Researcher: The target is the polymerase beta nucleotidyltransferase domain-containing protein from Caldisericota.

Target sequence: MYKIVKDKIQRQKEYIEKAKVYIINLSKRIDIIEAFVIGSVSRGDFNDASDIDVVIIAKKLPKHPIERMKLLYENIPPLIEPKAYTEEEFQRLLKKQNPIAEETVKIGIKIYPTF

Starting binder: SKEMDEFRKDAVDFLHELKGVPKEQLRPALEKVIANLRKVRGEFDSEDDFYAEIMEVFFKRAKRIKAANQ

Modelled complex:
Amino acid sequence: MYKIVKDKIQRQKEYIEKAKVYIINLSKRIDIIEAFVIGSVSRGDFNDASDIDVVIIAKKLPKHPIERMKLLYENIPPLIEPKAYTEEEFQRLLKKQNPIAEETVKIGIKIYPTF
Amino acid sequence: SKEMDEFRKDAVDFLHELKGVPKEQLRPALEKVIANLRKVRGEFDSEDDFYAEIMEVFFKRAKRIKAANQ
């Protein structure tokens, strides 16, 4: 295995761990059902400037978009970009073939609940 | 409207605090986002969905502005 491939796999694991730390802390404040890493980190085509895109499905969230963002961005680690939905919102997005919802189902790396 | 004016202030304040982008750059970007999404206002099922989309698109634009300032 080439060193470049090994280094990339290790970097991906580090980004996944950063996302898990964020989710563990968030789970103390809201009821998270599932969480996933998506985007370039999940595909493996990220670089040092890439965000760590995290999709959160939760039981209850503020309806007001700025209040929801304030909740998600409280004490947020660097590079994490969270998107949160209730189950109902996420199911609606799936029915409409929303790109983020479809990506989550197809290539999302589940990071919550943990095993 | 008063609700939209409150949203403008809150959204600009939030992204300024979060990303450090000057408010004078954020305000015109937000107005462009609002104007563009008003053209397709009828595609949203509710006022909440409309504001949520404005905030999502504005957030992406603010991210690009921050990158350009560096």

Modeller: Every structure and binding outcome here is a prediction, with no affinity measurements behind it.

Researcher: What does K63R in the binder's third helix do?

Modeller: Predicted binding is weaker. The binder's K63 forms salt bridges with the target's D51 and E81, while the mutant has no reliable docked position. Arginine keeps the positive charge, so its larger, flatter tip may suit this acidic pair less well.

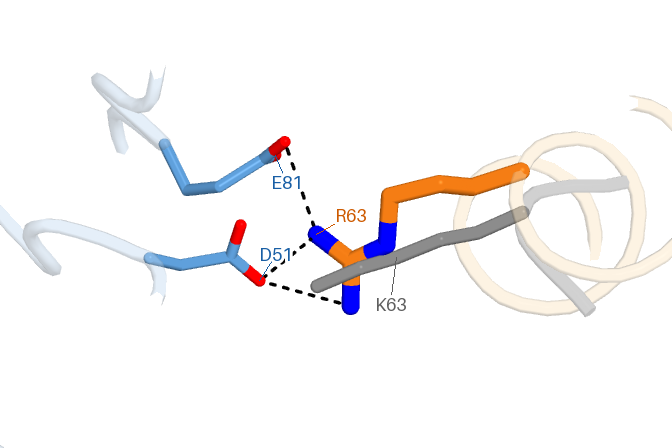
K63R near the target's D51 and E81, with the old side chain gray, the new one orange and target residues blue. Dashes in these pictures mark polar contacts in a single prediction; some don't hold up in repeat predictions, and the text doesn't count them.

Researcher: And F14W, in the first helix?

Modeller: It weakens predicted binding. F14 rests against the target's I66, M69 and K70, a helical patch offering mostly hydrocarbon surface. Tryptophan may be too bulky there, though the mutant's placement is too uncertain to show a clash.

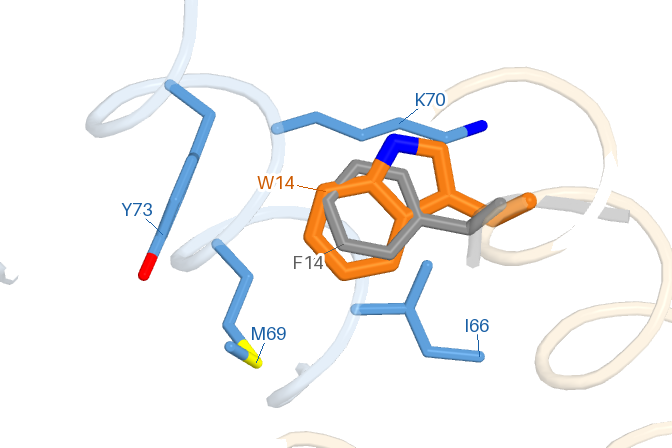
F14W with the target's I66, M69, K70 and Y73.

Researcher: How about E56V+K63N, both in the third helix?

Modeller: The pair is predicted to bind more weakly, and no trustworthy complex emerges. E56 has no consistent target contact in the starting design, but asparagine at 63 removes the charge that pairs with the target's D51 and E81. That is a plausible cost, though it cannot be separated from the valine's effect.

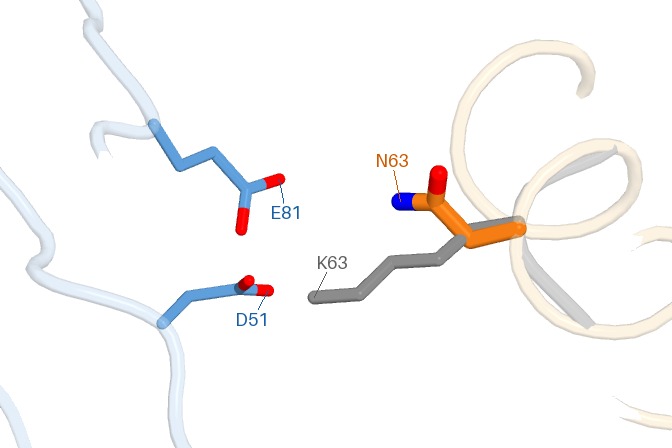
K63N laid onto the earlier design's pose, with the target's D51 and E81.

Researcher: What happens with A52N+M55Y, on the same helix?

Modeller: Predicted binding weakens. A52 only grazes the target's P65, while M55 lies against its P65, I66 and M69. A polar amide and a rigid aromatic ring could each fit that nonpolar surface poorly, but the mutant's pose is unresolved.

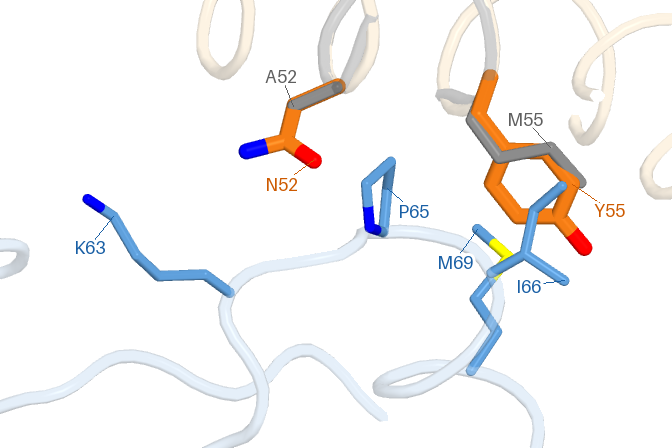
A52N+M55Y laid onto the earlier design's pose, with the target's K63, P65, I66 and M69.

Researcher: And A52V alone?

Modeller: This also gives weaker predicted binding, with no dependable pose. Valine adds bulk where alanine just reaches the target's P65, and it is less favorable in a helix. Either could matter.

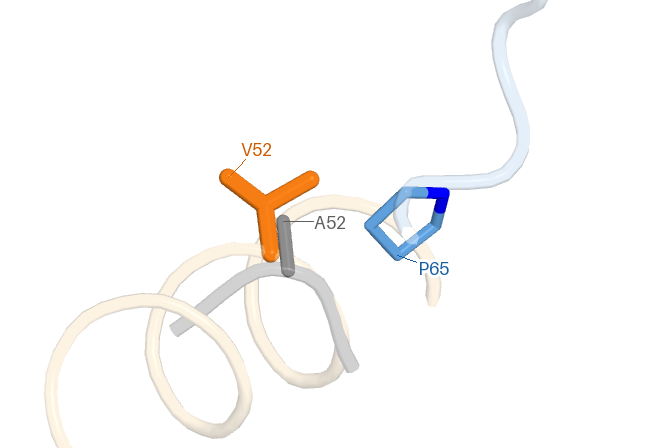
A52V beside the target's P65.

Researcher: What about L18P, in the first helix?

Modeller: Binding is predicted to be weaker. L18 leans on the ring of the target's Y73, whereas the mutant cannot be placed with confidence. Proline is shorter and lacks the backbone hydrogen-bond donor a helix needs, so it probably disturbs both contact and helix.

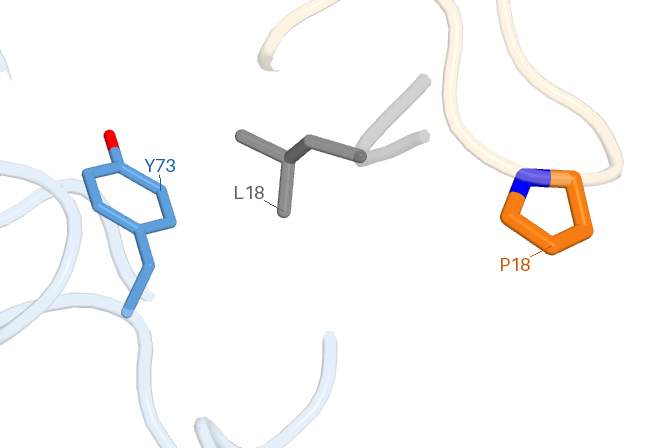
L18P laid onto the earlier design's pose, with the target's Y73.

Researcher: What does D48L do, early in the third helix?

Modeller: Predicted binding is much stronger, and this mutant becomes the incumbent. Aspartate forms a salt bridge with the target's K63, and leucine instead packs against both K63 and H64 of that loop. An exposed ion pair competes with water, so covering the lysine's hydrocarbon stem and the histidine ring may be worth more. Nearby, the binder's A52 takes over from M55 in packing against the target's P65.

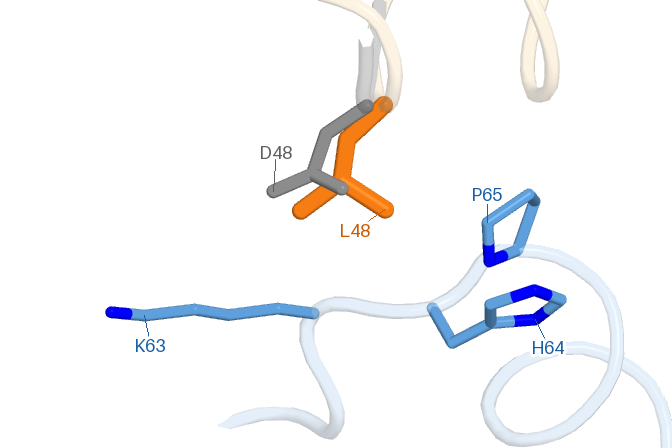
D48L with the target's K63, H64 and P65.

Researcher: With L48 in place, how does D49E+M55R fare?

Modeller: It is far weaker than the incumbent in predicted binding, and its docking is uncertain. D49 pairs with the target's R92, and glutamate keeps that charge on a longer arm. Arginine puts a charge where M55 meets the target's nonpolar I66 and M69. That seems the likelier problem, but the two changes are not separated.

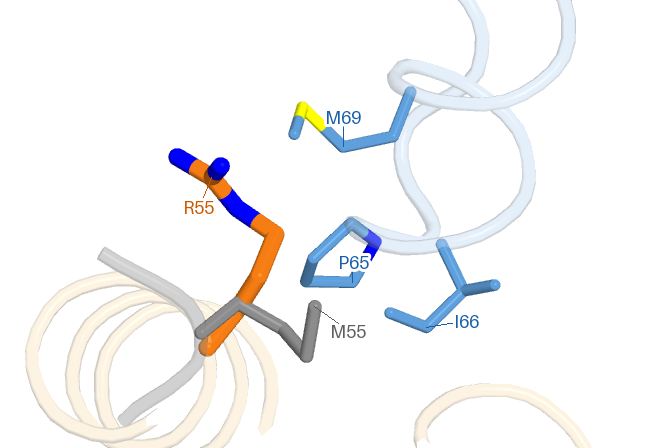
M55R with the target's P65, I66 and M69.

Researcher: And F14I+A52V?

Modeller: Predicted binding is much weaker. In the incumbent, F14 spans the target's M69, K70 and Y73, and isoleucine keeps only the first two. V52 meets the target's P65, as alanine does. The binder's D10, L18 and M55 gain contacts with the target's I66, M69 and P65 respectively, without compensating. Losing the aromatic contact may hurt, but A52V is also unfavorable alone in the starting design.

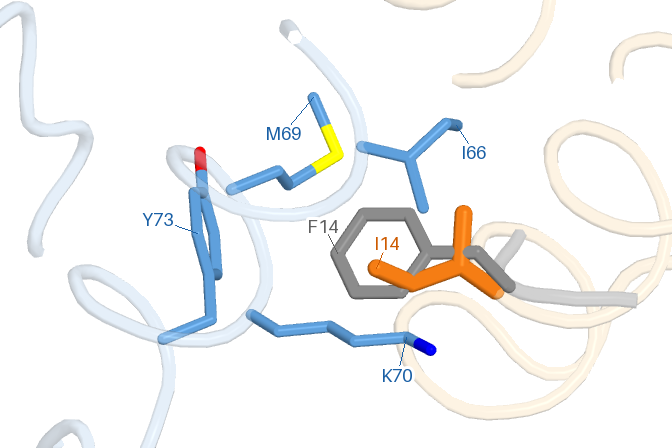
F14I with the target's I66, M69, K70 and Y73.

Researcher: What about L18M+A52S?

Modeller: The prediction is for far weaker binding, without a credible pose. Methionine is more flexible than the leucine lying against the target's Y73, and serine brings a hydroxyl to the nonpolar contact with its P65. Either could loosen the fit.

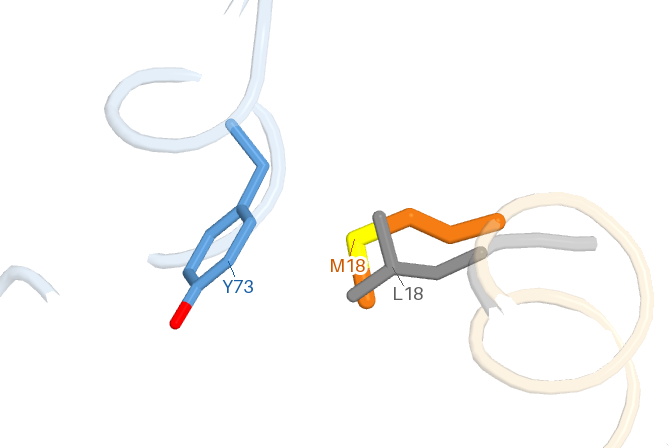
L18M beside the target's Y73.

Researcher: How does E56D+F59N do, in the third helix?

Modeller: Predicted binding is stronger, making this the new incumbent, with L48 retained. E56 forms a salt bridge with the target's K83 in the previous incumbent, and the shorter D56 preserves it. F59 packs against the target's M69, Y73 and E81, while N59 keeps the M69 contact and hydrogen-bonds to the other two. An amide plausibly suits a hydroxyl and a carboxylate better than a phenyl ring does, though neither mutation can take sole credit. The gain comes despite the binder's K60 now lying near the similarly charged K83 of the target.

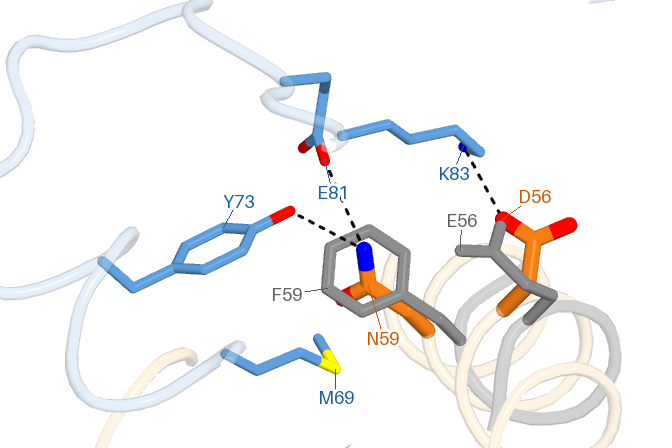
E56D+F59N with the target's M69, Y73, E81 and K83.

Researcher: From there, what does F14Q+L48F do?

Modeller: It makes predicted binding much weaker. Of the target's M69, K70 and Y73, glutamine at 14 retains only K70. F48 reaches the target's K63 and H64, as leucine does. The binder shifts, bringing its K63 against the target's E81 and its K60 away from the target's K83. Lost nonpolar packing at 14 is a reasonable suspect, although the larger residue at 48 may contribute.

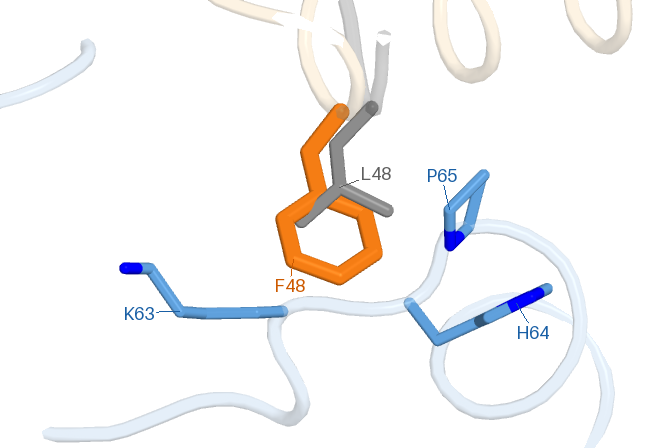
L48F with the target's K63, H64 and P65.

Researcher: And M55Q by itself?

Modeller: Far weaker binding is predicted. Methionine touches the target's I66 and M69, while glutamine, similar in length but polar, keeps only M69. A salt bridge gained between the binder's K63 and the target's E81 does not offset this. The position appears to need a flexible nonpolar chain, which also fits the mutants carrying tyrosine or arginine.

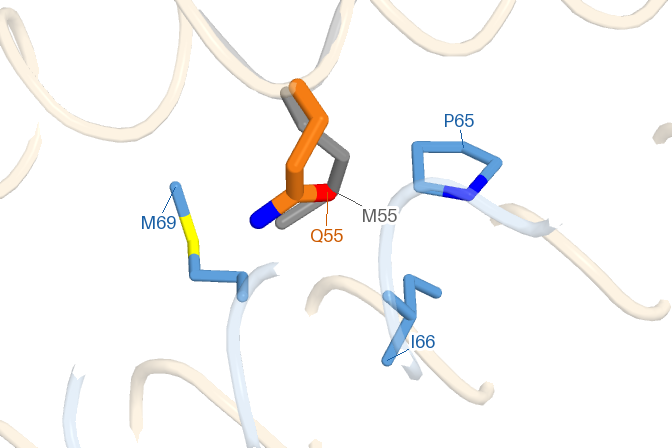
M55Q with the target's P65, I66 and M69.

Researcher: What about F7Q, in the first helix?

Modeller: Predicted binding becomes much weaker. F7 covers the target's H64 and I66, and glutamine makes no lasting contact. The binder's Y51 picks up both residues, but its F14 trades the target's Y73 for I66, and its L48 loses H64. The ring at 7 seems to help hold its neighbours in position as well as supplying its own packing.

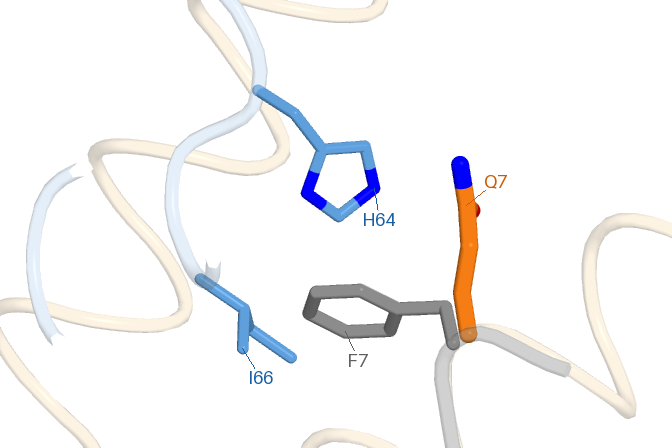
F7Q with the target's H64 and I66.

Researcher: And D10V, one turn along that helix?

Modeller: The mutant is predicted to bind far more weakly and adopts a different pose. D10 only brushes the target's I66, and valine has no stable target contact. These contacts do not explain so large a loss.

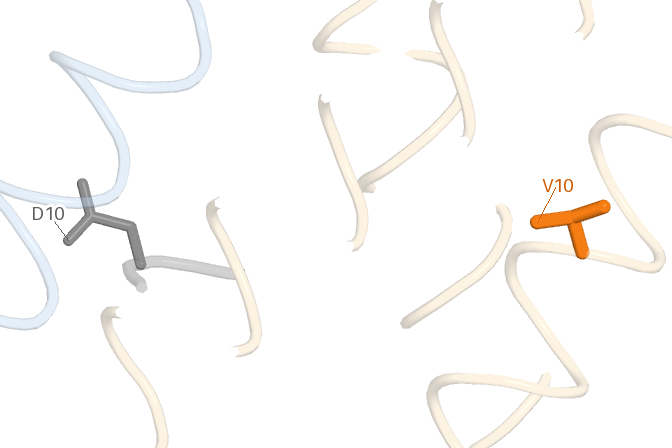
D10V with the old binder laid onto the new pose, where no target residue is close enough to be drawn.

Researcher: What happens with K19D+L48F?

Modeller: Predicted binding is far weaker. K19, in the first helix, has slight contact with the target's E81, and aspartate reverses the charge and loses that contact. F48 keeps the target's K63 but exchanges H64 for P65. The binder's F14 moves from the target's Y73 to I66, N59 loses its hydrogen bond to E81, and the binder's K63 switches from D51 to E81. Charge repulsion or extra bulk could drive this rearrangement, and neither mutation appears alone.

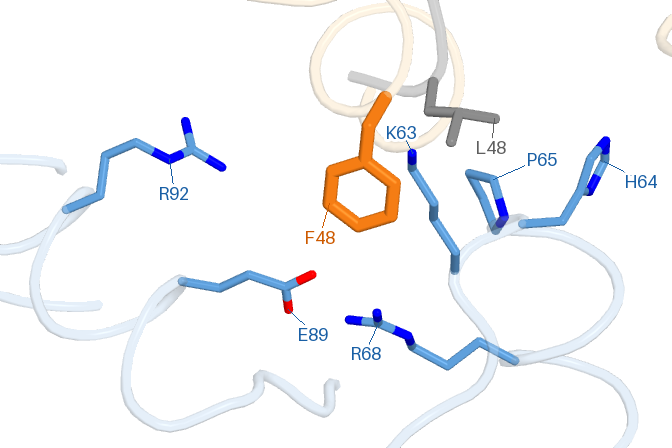
L48F with the target's K63, H64, P65, R68, E89 and R92.

Researcher: And F14M?

Modeller: Much weaker binding is the prediction. Methionine keeps the target's M69 and K70 but contacts I66 in place of Y73. The binder's D10 and M55 gain packing on the target's I66 and P65, and its K19 gains a salt bridge to E81, yet these do not make up the difference. Together with the tryptophan, isoleucine and glutamine mutants, this suggests that phenylalanine's shape matters beyond simply being nonpolar.

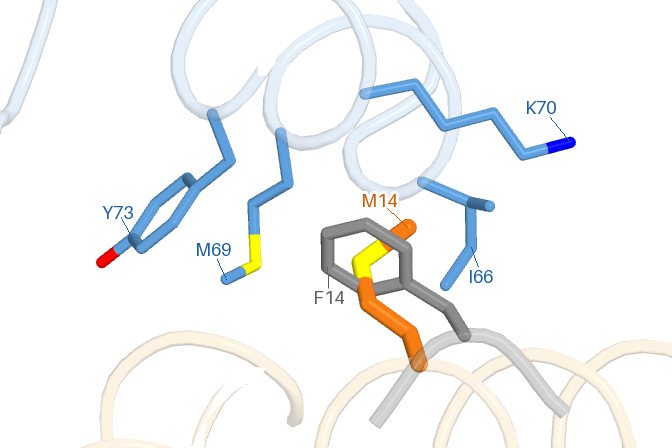
F14M with the target's I66, M69, K70 and Y73.

Researcher: Which design is best overall?

Modeller: The incumbent carrying D48L+E56D+F59N. Its predicted binding is much stronger than the starting design's, and its interface is modelled with confidence.

Final binder: SKEMDEFRKDAVDFLHELKGVPKEQLRPALEKVIANLRKVRGEFDSELDFYAEIMDVFNKRAKRIKAANQ

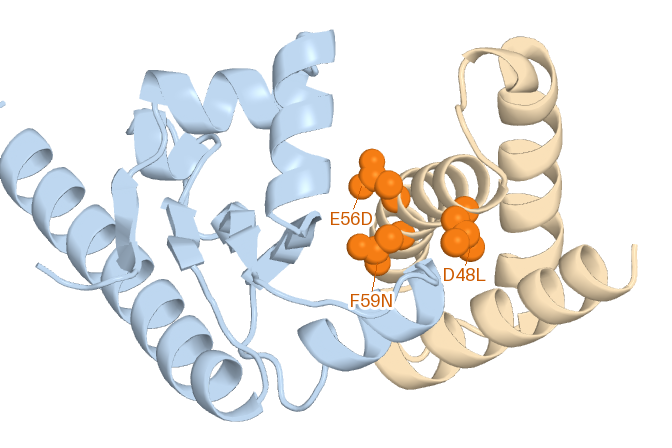
The whole final complex, with the target pale blue, the binder pale orange and side chains that differ from the start as orange spheres.

Researcher: What does this target want from a binder?

Modeller: The predictions favor closely fitted nonpolar side chains along the target's stretch from K63 to Y73. On the binder's first helix, that means phenylalanine at 7 against H64 and I66, phenylalanine at 14 across M69, K70 and Y73, and leucine at 18 against Y73. On the third helix, it means leucine at 48 against the target's K63 and H64, a small alanine at 52 beside Y51 on P65, and methionine at 55 against I66 and M69.

Around that patch, they favor matched polar groups. The binder's N59 hydrogen-bonds to the target's Y73 and E81, and its D56 pairs with K83, although those two mutations are supported only together. The binder's K63 pairs with the target's D51, and its D45, never varied here, with K96.

The predictions argue against polar replacements at binder positions 7 and 55, proline at 18, valine at 10 or 52, and arginine at 63. Even nonpolar substitutes for F14 are disfavored, and contacts gained elsewhere often fail to repay a disturbed fit on this patch.